# Engineering an antibody Fv against a UVR domain-containing protein

The target was a UVR domain-containing protein from an uncultured Caudovirales phage.

Target sequence: MIRKPFSEWANDLEKEIKIDRDSIEFFHWTLEDEYESRLSEALEYFSGRPDYLRQECIEHLIELDQLETRFVEIEEYEKCAAIRDLRANLLIQYKEFI

Starting Fv, numbered sequentially along each chain: VH: EVQLVQSGAEVKKPGASVKVSCKASGYTFSLYFIYWVRQAPGQGLEWIGEIDALYGNTNFNEKFKSRATLTVDTSTSTAYLELSSLRSEDTAVYYCARPSTENYWGQGTLVTVSS VL: DIQMTQSPSSLSASVGDRVTITCKASQNINRVLAWFQQKPGKAPKGLIRSATSLESGVPSRFSGSGSGTDFTLTISSLQPEDFATYYCQQLYGNTITFGQGTKVEIK

A model of the two together, with the target as the first chain:
Amino acid sequence: MIRKPFSEWANDLEKEIKIDRDSIEFFHWTLEDEYESRLSEALEYFSGRPDYLRQECIEHLIELDQLETRFVEIEEYEKCAAIRDLRANLLIQYKEFI
Amino acid sequence: EVQLVQSGAEVKKPGASVKVSCKASGYTFSLYFIYWVRQAPGQGLEWIGEIDALYGNTNFNEKFKSRATLTVDTSTSTAYLELSSLRSEDTAVYYCARPSTENYWGQGTLVTVSS
Amino acid sequence: DIQMTQSPSSLSASVGDRVTITCKASQNINRVLAWFQQKPGKAPKGLIRSATSLESGVPSRFSGSGSGTDFTLTISSLQPEDFATYYCQQLYGNTITFGQGTKVEIK
């Protein structure tokens, strides 16, 4: 099954956090799992089209900036740090695609 | 919300040129390729080519390479397809589309080539 | 260029029928195949990508299978809104190509 559009997934993530006050470790794992899956889908779908893969990788970085902004607005600062850390790691991982 | 809005229908004579526009909104235009597809009446989908909105690089179906030009105007978030030396067999609906994990298509532009 | 051959070109079916459409690639495209649905007067709509992955909002009666050169789209129980033309598309090569389409009509 294809992953939800980013905005829908981000909305669901915010709702789950408000209901279930999960540990920061679980939140970090949830983020990593989601973007590992999104990258795997992009690699499979665009395996013969590296220019299309580049656009997906850049979009992931933009999505995480947007997600951090949303979590700043709901004052979830520890989770913001997790989002920023994932984005930094993805930027390194994505160097060969960008 | 992502939208691709194309210019209106065109009627052309053989030998003329046509330029179809595709105005994008709801996303960062320069991050994505735009590709163009046409569909003659009662026929299937035929890929024409693609353009990188950031760098302007293009790639074409060999059938169209000599007659098609793809451009972008990033200041207006608009992609253009120009097809020259029109023939009656170029009569088709022309679509722009944004390839990504979510596929978005313009509404189509009917180009009719007749004497 | 990679040629995509669909079969059948058209079929007639009743509501509730199981419908199967095939697409063959002229060379290995791994799983880089998409299925599109098109209704008259409308732009194509994505159904499946990566051979098997349903697009968001697509009913679960649609499924895709295959890899390499042989691919299948299946509608497990045809509904009235499923009468349309279906196209496969490959994105594996430097160019994009579509199958010629399969028109699904009411019997």

All structures and effects on binding described here were predicted by computation, and none was measured.

## CDR-H3 and CDR-L1

The first design combined VH E102I with VL V32L and was computed to be neutral. The starting Fv could not be placed reliably on the target, so there were no earlier contacts for comparison. In the variant, VL Leu32 lay against target Tyr45 and Phe46, while VH Ile102 found no lasting partner. The starting Fv remained the parent, the design on which further substitutions were made.

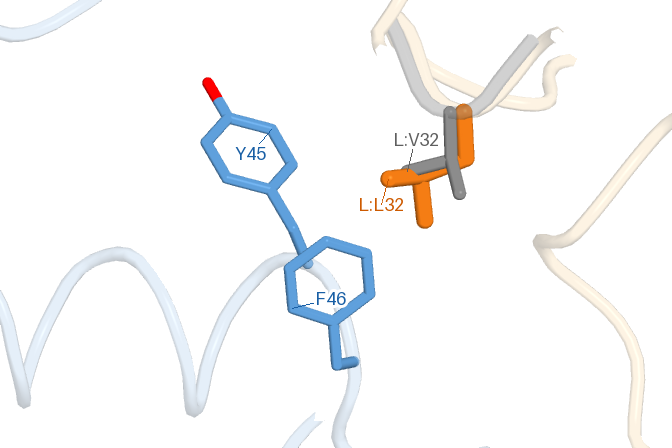
VL V32L beside target Tyr45 and Phe46, with the old binder laid onto the new pose and the old side chain in gray, the new one in orange and target residues in blue. Throughout, dashed lines are the polar contacts of just the one model drawn; only those that persist from model to model count as bonds in the text.

Together, VH S100G and VL R31K were computed to be favorable. The Fv now had a defined pose, with VH Gly100 grazing target Gln55 and Glu56 and VL Lys31 resting against target Glu44. Glycine may have let the loop approach the helix, and lysine suits an acidic neighbor, but their effects were not separated. Both were carried forward in the new parent.

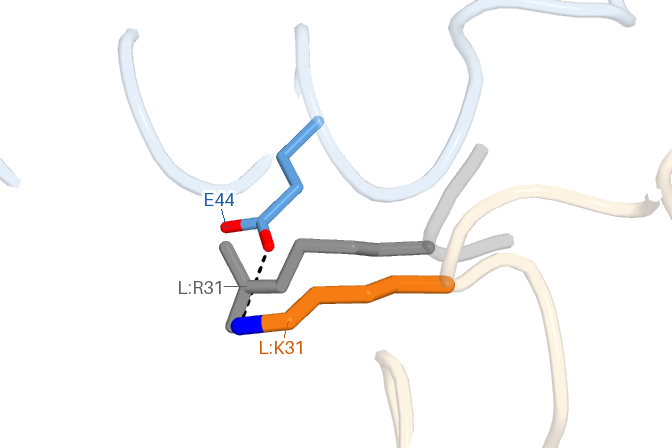
VL R31K with target Glu44.

## The VH loops and target residues Arg49 to Glu59

Pairing VH D52F with VH P99A was computed to be strongly unfavorable. In the parent, VH Asp52 formed a salt bridge with target Arg54, and VH Pro99 lay against target Tyr52 while making a backbone hydrogen bond to target Gln55. The variant had no dependable pose. Phenylalanine cannot pair charges with arginine, and alanine lacks proline's rigid ring, so either substitution could have been responsible.

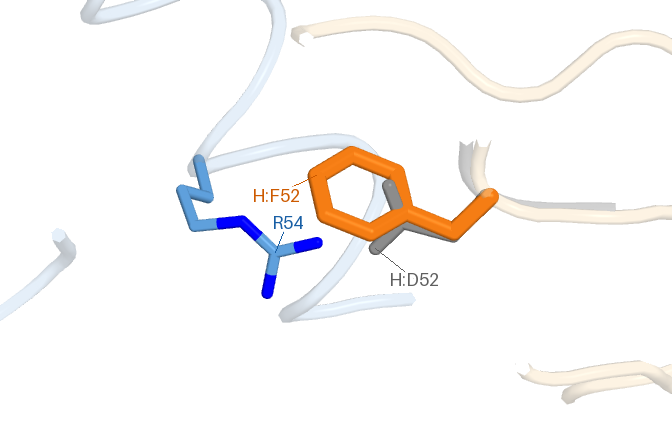
VH D52F near target Arg54, with the variant superimposed on the parent's pose.

On its own, VH G100I was computed to be unfavorable. Glycine had sat just within reach of target Gln55 and Glu56, whereas the isoleucine variant could not be positioned with confidence. A branched side chain may have crowded the helix or disfavored a backbone conformation open to glycine.

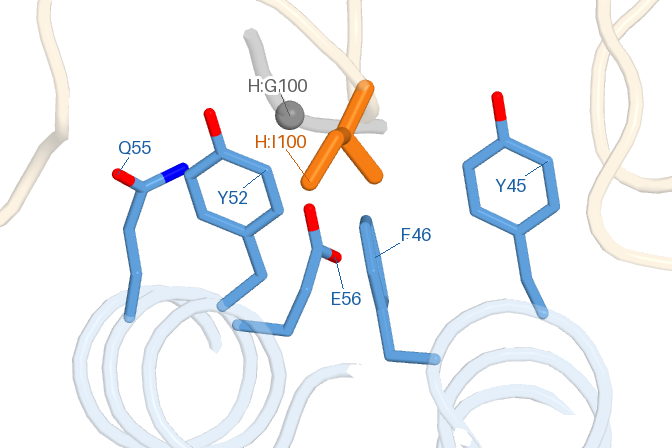
VH G100I laid onto the parent's pose, among target Tyr45, Phe46, Tyr52, Gln55 and Glu56.

For VH E50S, the computed effect was strongly unfavorable. The glutamate had formed a salt bridge with target Arg49 and a hydrogen bond with target Tyr52, and without it the pose became uncertain. Serine removed a like charge near target Asp51, but any relief was apparently outweighed by the loss of those interactions.

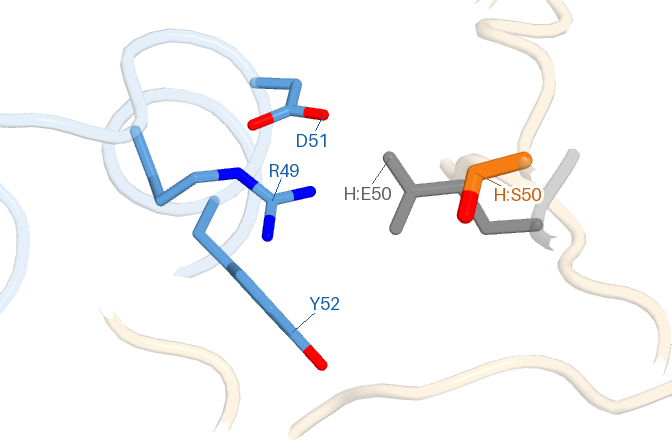
VH E50S with target Arg49, Asp51 and Tyr52.

A design carrying VH Y55Q and VH R98P was computed to be unfavorable. VH Tyr55 had leaned on target Arg54, and VH Arg98 had only brushed target Glu59. No reliable pose remained. Loss of the aromatic surface and distortion of the base of CDR-H3 by proline were both plausible causes.

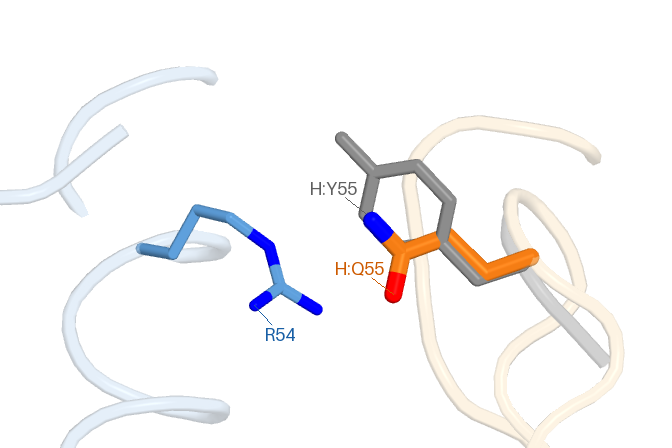
VH Y55Q near target Arg54, with the variant placed in the parent's pose.

## CDR-L2 and its adjoining framework

The substitutions VL R49K and VL S53R were jointly computed to be unfavorable. Framework residue VL Arg49 had made a salt bridge with target Glu41 and lain against target Tyr45, while VL Ser53 hydrogen-bonded to the same glutamate. The variant lost its defined pose despite adding positive charge near an acidic residue, suggesting that side-chain shape mattered here as well as charge.

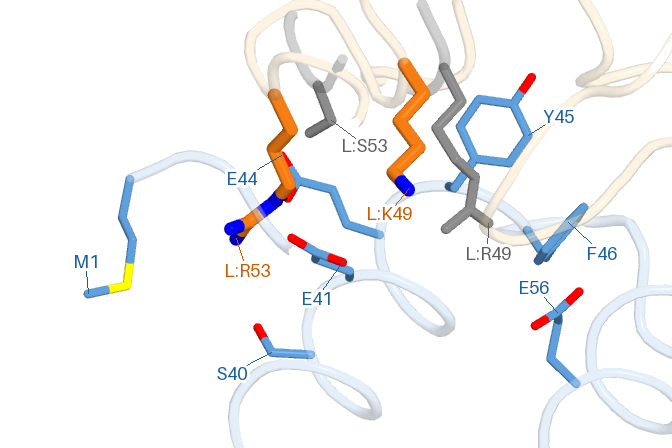
VL R49K and VL S53R with nearby target residues, including Glu41, Glu44, Tyr45 and Glu56.

## CDR-H1 and the rim of the interface

VH Y32H was computed to make little difference. Tyrosine had packed against target Gln55 and Glu59, and histidine kept only its hydrogen bond to Glu59. Elsewhere, VH Phe33, VL Leu91 and VL Tyr92 gained packing, while VH Tyr55 lost its packing and VH Pro99 its backbone hydrogen bond. These changes may have offset one another, and the parent kept its tyrosine.

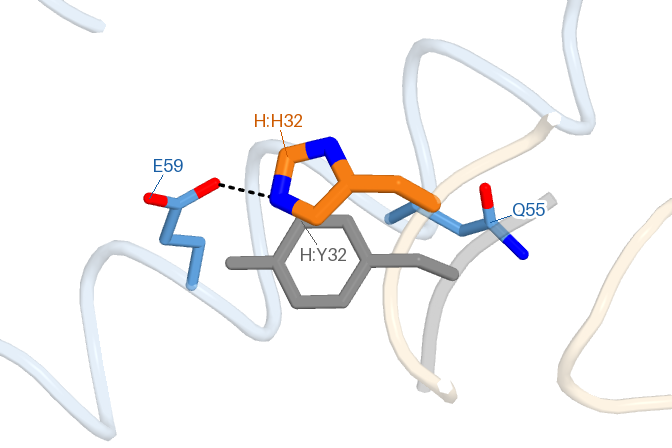
VH Y32H with target Gln55 and Glu59.

Combining VH T28L with VL N94D gave a neutral prediction. Unlike threonine, VH Leu28 just reached target Ile62, while VL Asp94 gave up asparagine's faint contact with target Arg49. VH Thr101 engaged target Glu59 and VL Arg49 formed a salt bridge with target Glu56, but VH Tyr55 lost its packing against target Arg54. Neither substitution was retained.

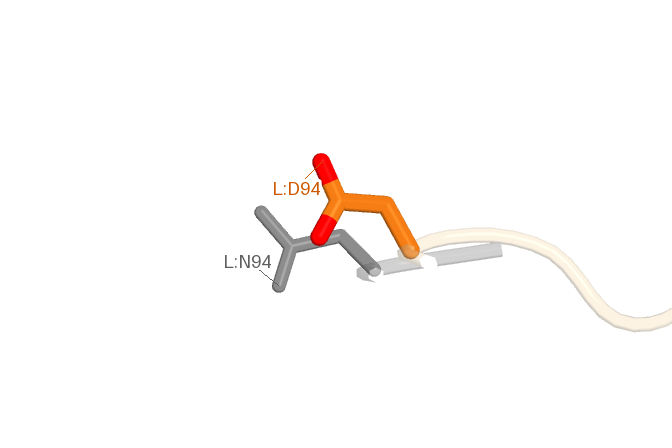
VL N94D, with no target residue close enough to draw.

When VH E102D was paired with VL K31G, the result was computed to be unfavorable. VH Glu102 had only skimmed target Pro5, whereas VL Lys31 had rested against target Glu44. The variant could not be placed reliably. Removing the lysine seemed the likelier cause, although this design did not isolate it.

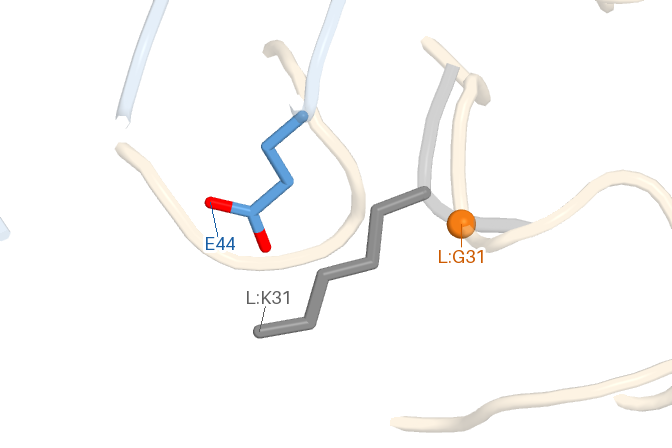
VL K31G with target Glu44.

The single substitution VH L31I was computed to be strongly favorable. Leucine had contacted target Ile58 and Ile62, while isoleucine lay against Ile58 and Glu59. VH Thr28 took over the contact with target Ile62, and VH Glu50 gained packing against target Tyr52. Because the two side chains are isomers, the gain probably came from shape, with branching nearer the backbone seating the loop better on the helix. This design became the parent.

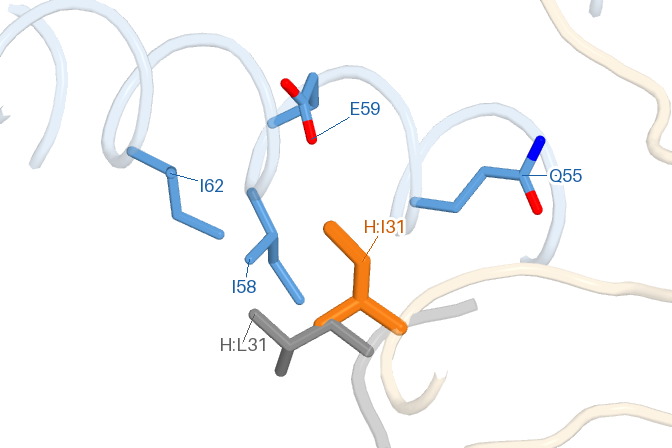
VH L31I with target Gln55, Ile58, Glu59 and Ile62.

## The VH surface around target Tyr52

VH E50L was computed to be strongly unfavorable relative to the new parent. Leucine kept only a glancing contact with target Tyr52, losing glutamate's hydrogen bond to that residue and its salt bridge with target Arg49. The pose shifted, breaking hydrogen bonds from VH Tyr32 and VH Pro99 and the packing of VH Leu54. Since neither serine nor leucine could stand in, the position appeared to need its carboxylate.

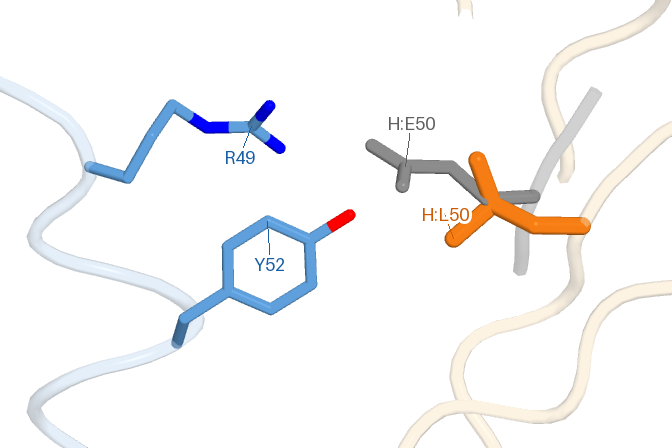
VH E50L with target Arg49 and Tyr52.

Introducing VH F33K with VH Y55W had a strongly unfavorable computed effect. Lysine preserved phenylalanine's contacts with target Asp51, Tyr52 and Gln55 and added a salt bridge to Asp51, but it also brought positive charge close to target Arg49. VH Trp55 hardly reached target Arg54, against which tyrosine had packed. VH Glu50 now lay near the like-charged target Asp51, and it lost packing, as did VH Leu54 and VL Leu91. The new salt bridge apparently could not pay for these disturbances.

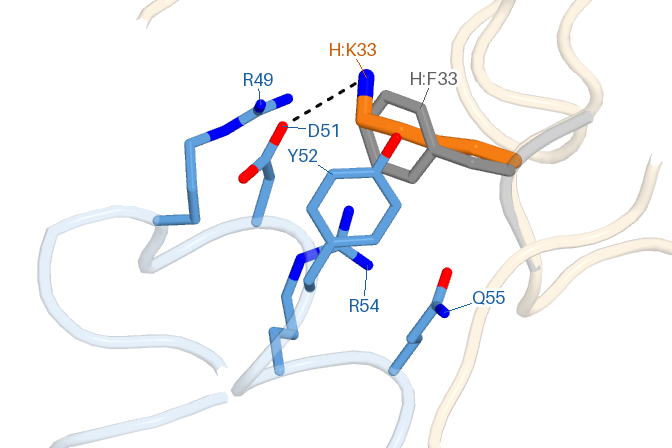
VH F33K among target Arg49, Asp51, Tyr52, Arg54 and Gln55.

## CDR-H3 and CDR-L3

The design with VH N103H and VL T95S was computed to be favorable. Neither position made a steady contact with the target before or after, so direct contacts did not explain the result. Elsewhere, VL Asn30 gained a hydrogen bond to target Ser47 and VL Tyr92 settled against target Gly48, perhaps through an indirect adjustment of the loops. Both substitutions passed into the parent.

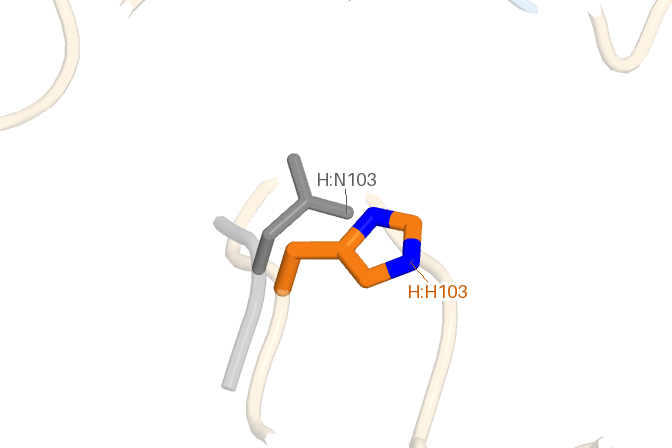
VH N103H, with no target residue near enough to show.

VH G100L together with VL Y92I was computed to be strongly unfavorable. Where glycine had made only light contacts, VH Leu100 pressed against target Phe46, Tyr52 and Gln55. However, VH Pro99 lost its backbone hydrogen bond to target Gln55, and VH Thr28 and VH Ile31 lost packing against target Ile62 and Glu59, respectively. VL Ile92 merely grazed target Gly48 and Arg49, giving up tyrosine's closer fit to Gly48. Bulk at VH position 100 may have displaced its neighbors, consistent with VH G100I, though the VL substitution could also have contributed.

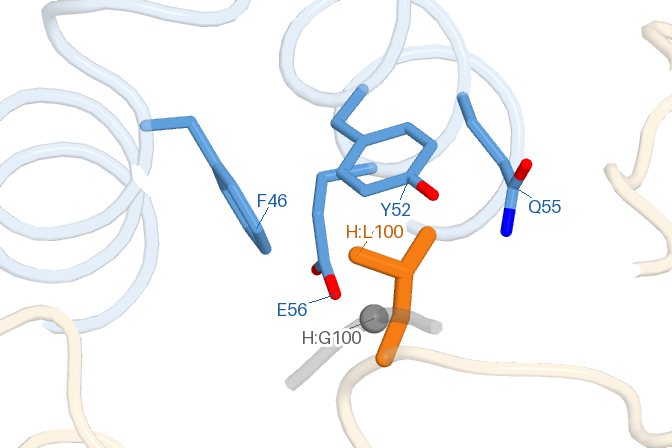
VH G100L with target Phe46, Tyr52, Gln55 and Glu56.

## CDR-L1 around target Tyr45

For VL N30Y with VL A34L, the prediction was unfavorable. VL Tyr30 replaced the hydrogen bond to target Ser47 with a marginal contact. VL Leu34 met target Tyr45 more fully than alanine had, but VL Leu91 lost its packing against target Tyr45 and Phe46, and VL Ser50 its hydrogen bond to target Glu44. One or both larger side chains may have disrupted an existing fit.

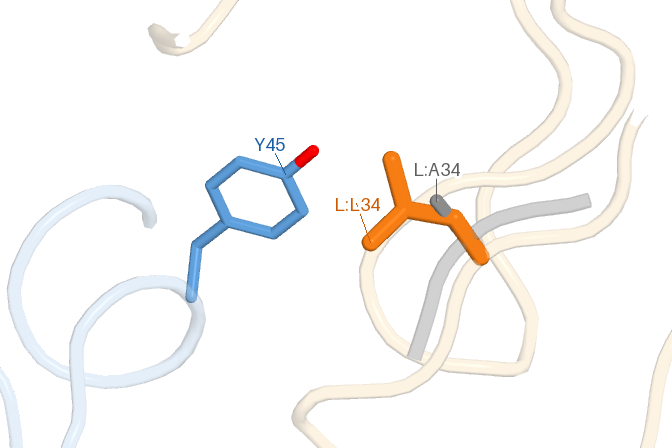
VL A34L with target Tyr45.

VL V32M was computed to be about neutral. Methionine kept valine's contact with target Tyr45 and extended to target Phe46, Gly48 and Arg49. Meanwhile, the hydrogen bonds from VL Asn30 and VL Ser50 disappeared, as did the packing of VL Tyr92 against target Gly48. The longer side chain seemed to trade contacts without net benefit, and valine stayed.

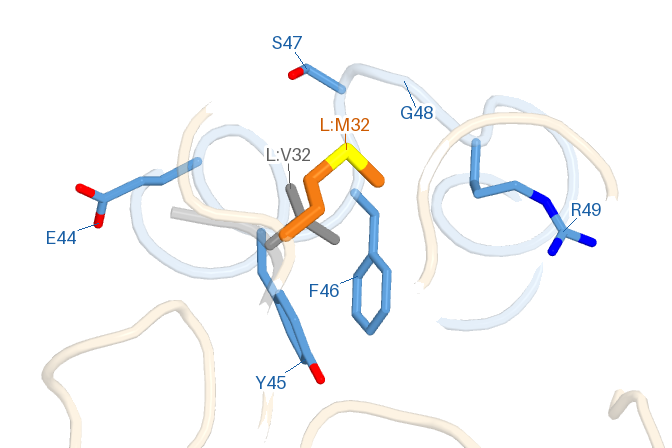
VL V32M alongside target residues Glu44 to Arg49.

## CDR-H2 beside target Arg54

With VH L54P, computed binding was essentially unchanged. Leucine had rested against target Arg54, whereas proline made no persistent contact, suggesting that this packing contributed little. The parent was retained.

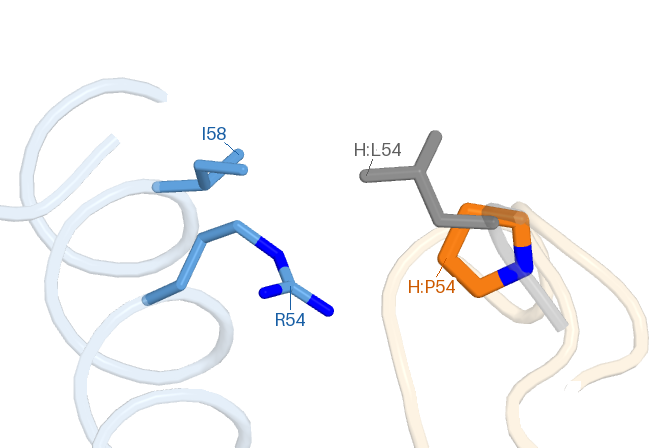
VH L54P with target Arg54 and Ile58.

## The interface as a whole

The best design carried VH L31I, S100G and N103H, together with VL R31K and T95S. It was computed to be far more favorable than the starting Fv, and its interface was predicted with confidence.

Final Fv: VH: EVQLVQSGAEVKKPGASVKVSCKASGYTFSIYFIYWVRQAPGQGLEWIGEIDALYGNTNFNEKFKSRATLTVDTSTSTAYLELSSLRSEDTAVYYCARPGTEHYWGQGTLVTVSS VL: DIQMTQSPSSLSASVGDRVTITCKASQNINKVLAWFQQKPGKAPKGLIRSATSLESGVPSRFSGSGSGTDFTLTISSLQPEDFATYYCQQLYGNSITFGQGTKVEIK

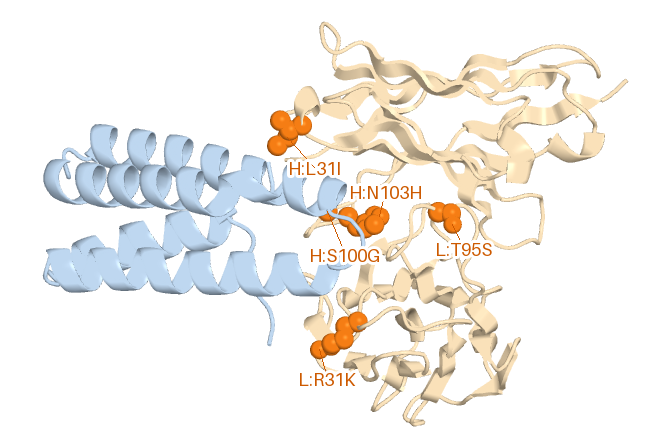
The final complex, with the target in pale blue, the binder in pale orange and side chains that differ from the start as orange spheres.

Along the target helix from Asp51 to Ile62, the predictions favored a β-branched isoleucine at VH 31, a glycine at VH 100, and a glutamate at VH 50 to engage target Tyr52 and the nearby Arg49. Single substitutions supported each of these choices. Paired substitutions gave less direct support for an acidic VH Asp52 facing target Arg54, aromatic VH Phe33 and Tyr55, and a rigid VH Pro99. At VH 32, either tyrosine or histidine supplied the hydrogen bond to target Glu59.

From target Glu44 to Gly48, the favored model used VL Lys31 for a salt bridge to Glu44, small polar VL Asn30 and Ser50 for hydrogen bonds, and VL Tyr92 to cover Gly48. VL Val32, Arg49 and Leu91 surrounded target Tyr45, with methionine also tolerated at VL 32.

The predictions argued against removing the carboxylate at VH 50 or adding bulk at VH 100 and, less certainly, against lysine at VH 33 or larger residues at VL 30 and 34. New local contacts brought no predicted benefit when established hydrogen bonds and packing were lost around them.